# Tuning a minibinder against the endoribonuclease YoeB

On the bacterial endoribonuclease YoeB, a 92-residue minibinder covered the edge of a strand near the N-terminus, the helices that follow it and a tryptophan on a nearby strand. The structures and binding effects described here were all computed, and none was measured.

Target sequence: MNKLWSDRAWDDYLYWQLQDKKVVKKINELVKDIERNGLSNGIGHPEPLKYRKAWSRRIDHANRLVYNIDNGNLWIISCKGHYED

Starting binder: VSDFDLSDKDWVGVEAPFSEVPAAFIELSRKHRGEVSDATARRIAETLVRAMRENPRSRKIGFMLNDPGIFLNAALIRLGPDRFEIGAYVPR

Backbone model:
């Protein structure tokens, strides 16, 4: 499955590469789990967002991975803070 | 012991007009010899081109390849109307 990163998600990921590599490792773990188990099942307490066709998984207490699958591609929408759209 | 870590990698990129992005990325990939075949480089570049076409307001779209034995992080960046950078992180 192709993994595509939005502008925001790419910048978030690079931010974590510089600031805290433990967060990077967790993000990578979540992405691998999404590829194996799909949108709604797996680690990190997957939950659908109320107002957007996207899902959330927990990185840590302050940070969420927001993602969706569209036309067979996994899109990473954000991976820093709490996404609200 | 990280399977995806950018700390020991450099960004390498090339500018091209939109229609030339796949060819430019294949050439870039050959130059910086990695674990990536021409076919894989083409697939990555064509996926990014398709995604950028479908998302005309996006400035940057990233791609991650994390297959067994192959780790690649690439992006397509909109610099202007028909001016793009395609690139990847490669080992330092």
């Amino acid at each position: 499955m192709n993994k595509l990163w939005s502008d925001r998600a790419w910048d978030d990921y690079l931010y974590w590469q510089l600031q805290d590599k433990k967060v990077v490792k967790k993000i990578n773990e979540l992405v691998k789990d999404i590829e194996r188990n799909g949108l709604s099942n797996g680690i990190g307490h997957p939950e659908p967002l109320k107002y957007r066709k996207a899902w959330s998984r927990r990185i840590d207490h302050a940070n969420r991975l927001v993602y969706n699958i569209d036309n067979g591609n996994l899109w990473i929408i954000s991976c820093k803070g709490h996404y609200e759209d | 012991v990280s399977d995806f870590d950018l700390s020991d990698k450099d960004w390498v990129g090339v500018e091209a007009p939109f229609s030339e992005v796949p060819a430019a990325f294949i050439e870039l990939s050959r130059k910086h010899r990695g674990e990536v075949s021409d076919a894989t480089a083409r697939r990555i570049a064509e996926t990014l081109v398709r995604a950028m076409r479908e998302n005309p307001r996006s400035r940057k779209i990233g791609f991650m390849l994390n297959d067994p034995g192959i780790f690649l992080n690439a992006a397509l960046i909109r610099l202007g109307p028909d001016r793009f950078e395609i690139g990847a992180y490669v080992p330092r």

The binder's second strand ran alongside the target's first, with binder K60, G62 and M64 making backbone hydrogen bonds to target D7, W5 and K3, respectively. Each candidate was made from, and compared with, the template, meaning the best design up to that point.

## 1. K60->Y

Binder K60 lay against target D7 and W10 and formed a salt bridge with D11. With tyrosine there, predicted binding was weaker. The ring still touched D7 and W10, but the salt bridge was gone. A bulky, largely nonpolar group probably suited this acidic spot poorly.

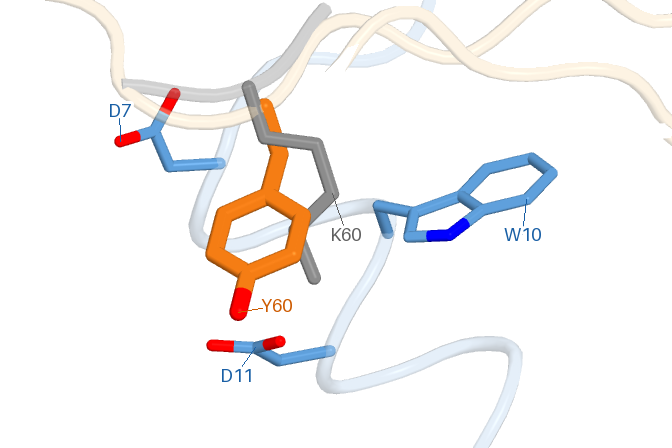
K60->Y, with the old side chain in gray, the new in orange and target D7, W10 and D11 in blue. Throughout, dashed lines are the polar contacts of just the one model drawn; only those that persist from model to model count as bonds in the text.

## 2. I61->Y and F63->D

On the binder's second strand, I61 touched target W75, and F63 touched target N2 and L4. The double mutation brought a large predicted loss, and the binder could not be placed reliably. A charge beside L4 or crowding near W75 could have been responsible.

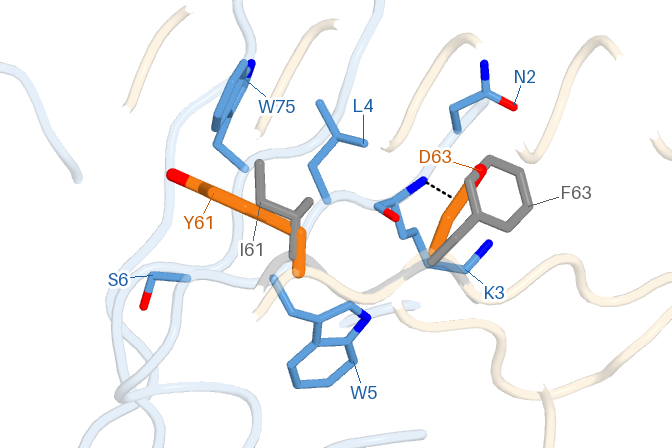
F63->D and I61->Y with target N2, L4 and W75.

## 3. S2->Y and F63->L

Binder S2, in a loop, had no consistent target contact, while F63 rested on target N2 and L4. This pair was predicted to be tolerated, and the template stayed. L63 kept both contacts and Y2 grazed target N28, suggesting that a nonaromatic hydrophobic side chain could serve at 63.

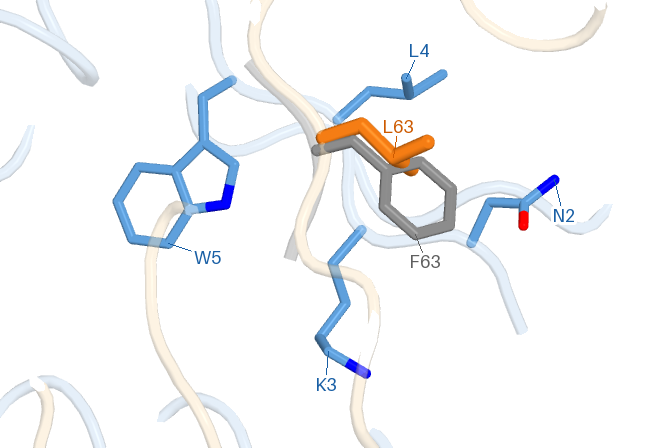
F63->L beside target N2, K3, L4 and W5.

## 4. R59->F

R59, in the loop before the binder's second strand, only brushed target D7. The candidate ranked level with the template and was set aside. Phenylalanine was just as peripheral, and a new contact between binder Y89 and target L14 brought no evident benefit.

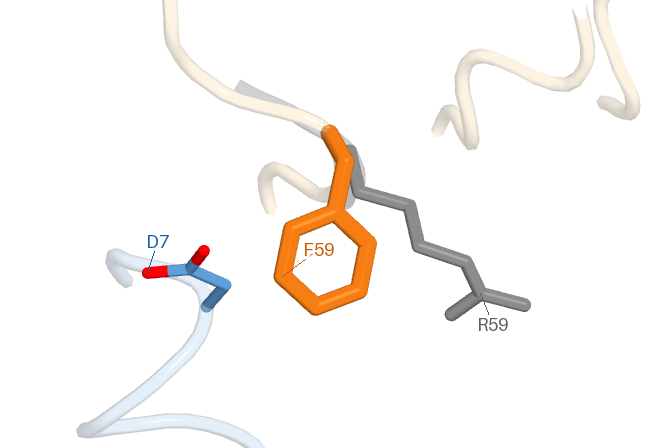
R59->F near target D7.

## 5. A51->I and I61->L

A51, on the binder's second helix, shared target W75 with binder I61. Changing both made a much poorer predicted binder. Both new residues still met W75, and I51 also reached target L4, so the contacts do not explain the loss.

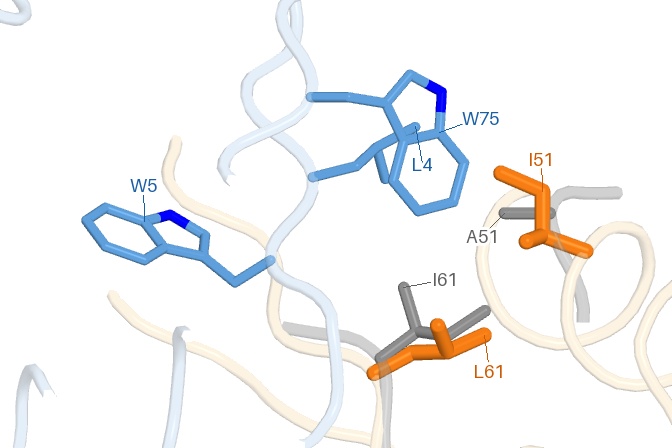
I61->L and A51->I with target L4, W5 and W75.

## 6. F63->R

Binder F63, whose ring covered target N2 and L4, was next changed alone. Predicted binding was far weaker. Arginine hydrogen-bonded to N2 but left L4, which suggests that nonpolar contact with this leucine was worth more than the added bond.

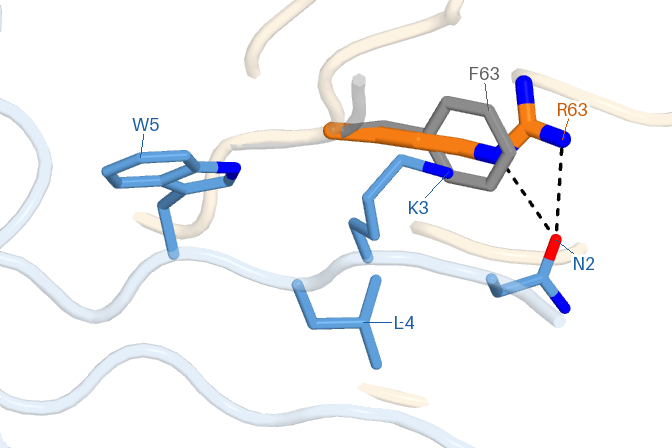
F63->R against target N2, K3, L4 and W5.

## 7. D5->E and F63->E

Binder loop residue D5 made glancing contact with target Q17 and K21, and F63 sat on target N2 and L4. Together, the glutamates were predicted to be severely damaging. No dependable bound arrangement emerged. Charge at 63 was again the likely cause, although D5->E may have contributed.

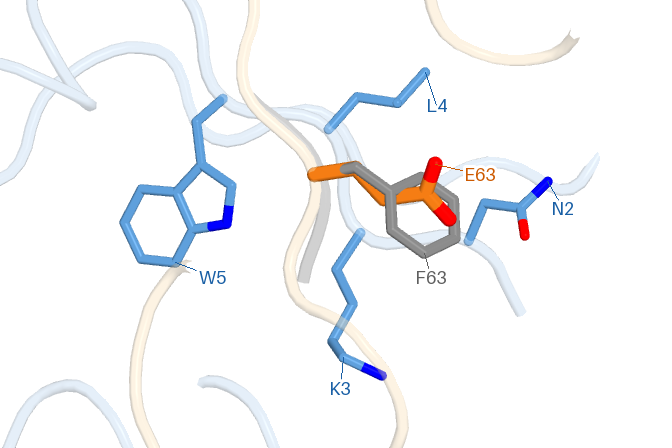
F63->E with target N2, K3, L4 and W5.

## 8. N55->Y and M64->Y

Binder N55 skimmed target W75 from a loop, while strand residue M64 lay across target K3 and W5. The candidate ranked far lower. Yet Y55 pressed against W75 and hydrogen-bonded to target D70, and Y64 retained methionine's contacts. Nothing in these contacts accounts for the drop.

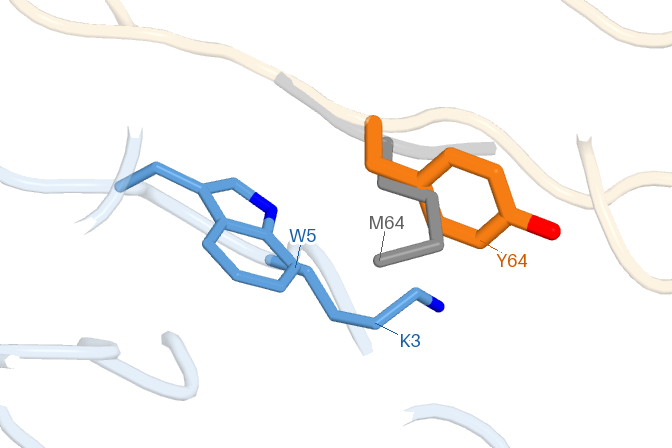
M64->Y beside target K3 and W5.

## 9. K60->S

Serine replaced the binder lysine that touched target D7 and W10 and paired with the charge of D11. The result was a predicted gain, and this candidate became the template. S60 kept only a backbone hydrogen bond to D7; elsewhere, binder T47 bonded to target N2 and binder Y89 met target L14. The salt bridge was evidently dispensable, and a small polar residue may have let the strands settle together more easily.

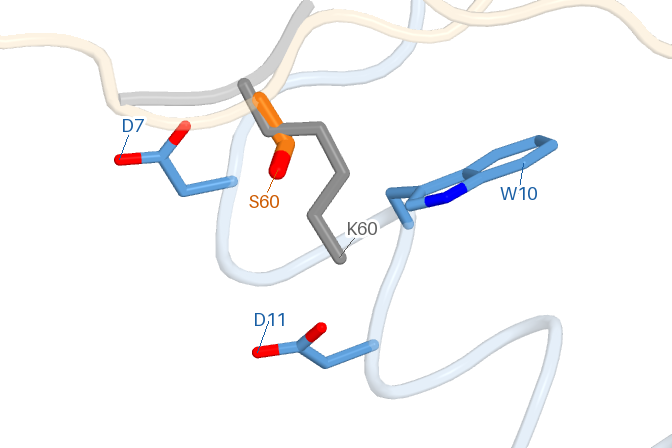
K60->S with target D7, W10 and D11.

## 10. F71->M and A75->L

On the binder's third strand, F71 lightly touched target Y13 and N28, and A75 sat against target W10. Predicted binding hardly changed, so neither mutation was kept. L75 stayed on W10, while M71 had no lasting contact. Binder D3 gained target K25, but binder F4 and Y89 lost target N28 and L14, perhaps balancing out.

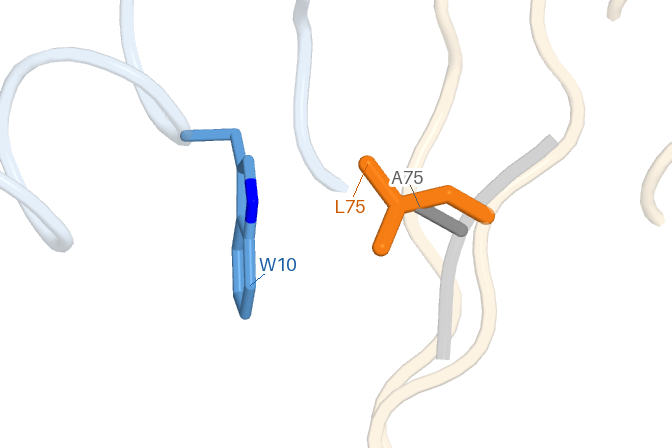
A75->L against target W10.

## 11. S60->Q and F63->Y

Binder S60 offered only its backbone bond to target D7, and F63 contacted target N2 and L4. The combination was predicted to be advantageous, and both mutations entered the template.

Q60 hydrogen-bonded to target D7 and D11 and lay against D7 and W10. Y63 preserved the ring's contacts and added a hydrogen bond to N2, while binder T47 lost its own. Binder R59 gained a salt bridge with D11. Both new side chains plausibly helped by combining packing with polar bonding, but neither can be credited alone.

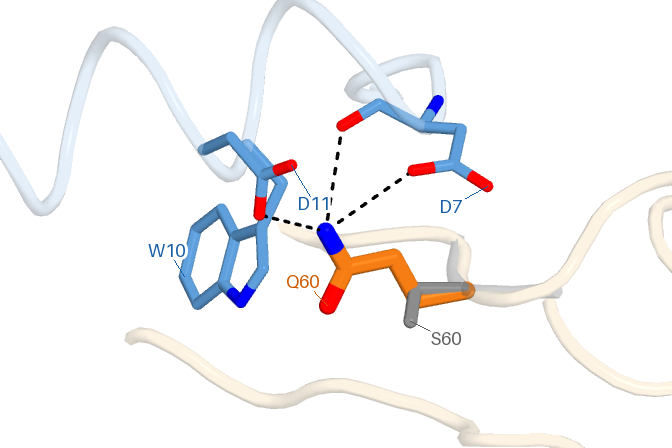
S60->Q among target D7, W10 and D11.

## 12. R59->D and Q60->M

Binder R59 now formed salt bridges with target D7 and D11, and Q60 hydrogen-bonded to both. Replacing them made predicted binding much weaker. D59 put a negative charge near D7, M60 kept the packing without the hydrogen bonds, and binder R43 lost its bond to target N2. Repulsion, lost polar bonding or both probably contributed.

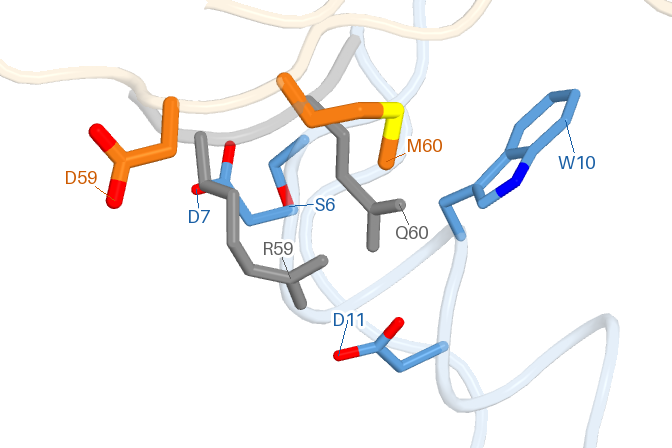
Q60->M and R59->D with target S6, D7, W10 and D11.

## 13. Y63->H

Binder Y63 touched target N2 and L4 and hydrogen-bonded to N2. The histidine candidate was a poorer predicted binder. H63 retained only L4, its smaller, more polar ring apparently unable to engage both residues.

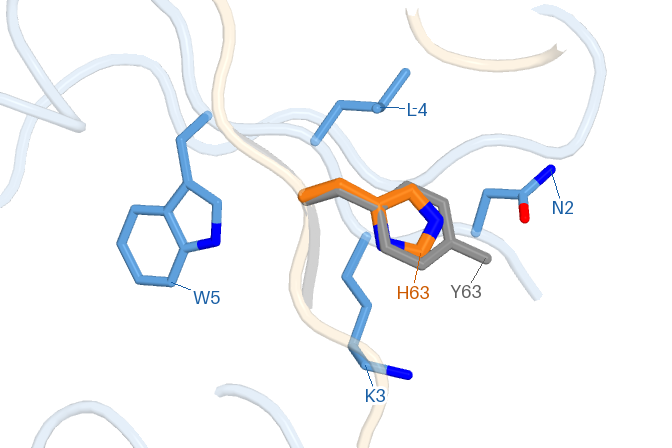
Y63->H beside target N2, K3, L4 and W5.

## 14. S58->M

Binder loop residue S58 had marginal contact with target D7. Methionine gave neither a predicted gain nor a loss and was not retained. It reached target S6 and W75, so extra contact at this edge seemed to add little.

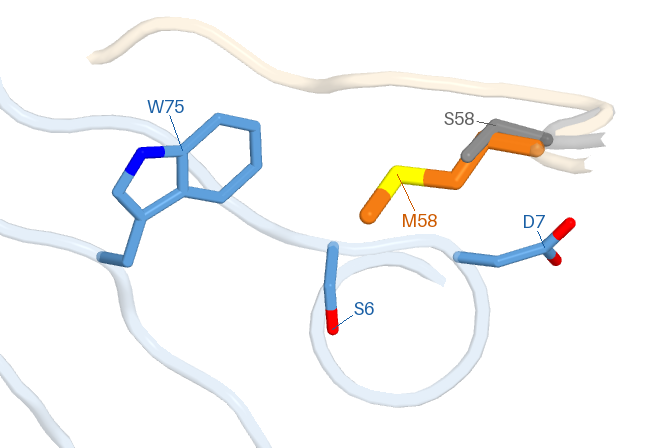
S58->M near target S6, D7 and W75.

## 15. T47->V

From the binder's second helix, T47 leaned on target N2 and L4. Valine ranked about the same, leaving the template unchanged. Similar in shape, it made the same contacts, which suggests that threonine's hydroxyl was unnecessary here.

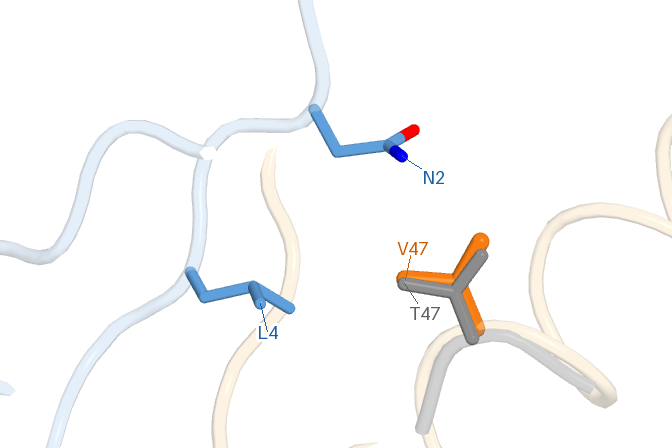
T47->V with target N2 and L4.

## 16. G62->I

G62, within the binder's second strand, bonded to the backbone of target W5. Isoleucine caused a large predicted loss. That bond survived, and the side chain met target W5 and W10, but binder F4 lost its contact with target N28, and binder L6 and R43 lost hydrogen bonds to target Q17 and N2. The added bulk may have wedged the surfaces apart.

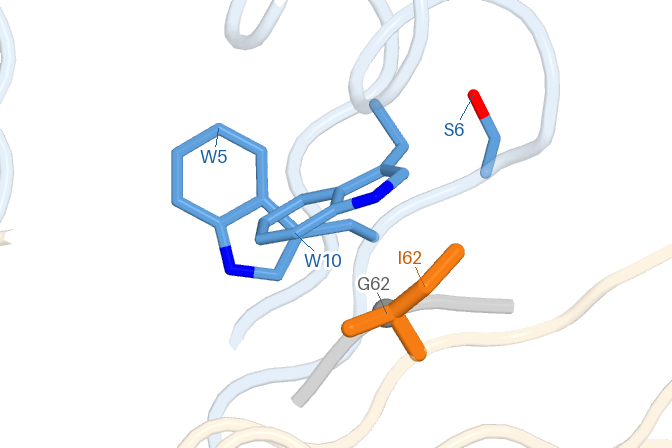
G62->I against target W5, S6 and W10.

## 17. N73->L

N73, on the binder's third strand, rested against target W10. With leucine, predicted binding was stronger, and the mutation was kept. L73 contacted both W10 and target Y13, although binder R43 lost its bond to target N2. A nonpolar side chain of similar size probably matched these aromatic rings better than an amide did.

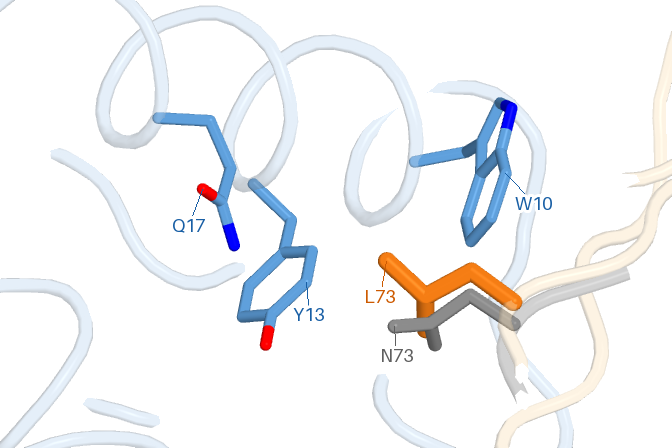
N73->L with target W10, Y13 and Q17.

## What YoeB asks of a binder

Candidate 17 was the best design overall. Carrying K60->Q, F63->Y and N73->L, it ranked far higher than the start, and its interface was confidently predicted.

Final binder: VSDFDLSDKDWVGVEAPFSEVPAAFIELSRKHRGEVSDATARRIAETLVRAMRENPRSRQIGYMLNDPGIFLLAALIRLGPDRFEIGAYVPR

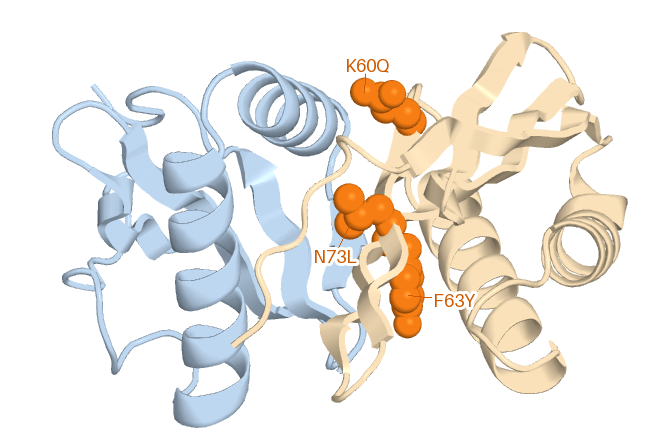
The final complex, with the target in pale blue, the binder in pale orange and side chains that differ from the start as orange spheres.

The predictions favored backbone pairing from binder positions 60, 62 and 64 to target D7, W5 and K3, with glycine rather than bulky isoleucine at 62. At 60 they favored a neutral polar residue: serine, or glutamine together with Y63. Position 63 called for an uncharged side chain covering target N2 and L4, such as tyrosine, phenylalanine or leucine. At 73, leucine suited target W10 and Y13.

The predictions argued against charge or histidine at binder position 63 and tyrosine at 60. They also disfavored three paired mutations whose members were not separated: R59->D with Q60->M, A51->I with I61->L, and N55->Y with M64->Y. Added contact alone was a poor guide, and the favored design matched polar groups to the target's acidic patch and nonpolar groups to its leucine and aromatic rings.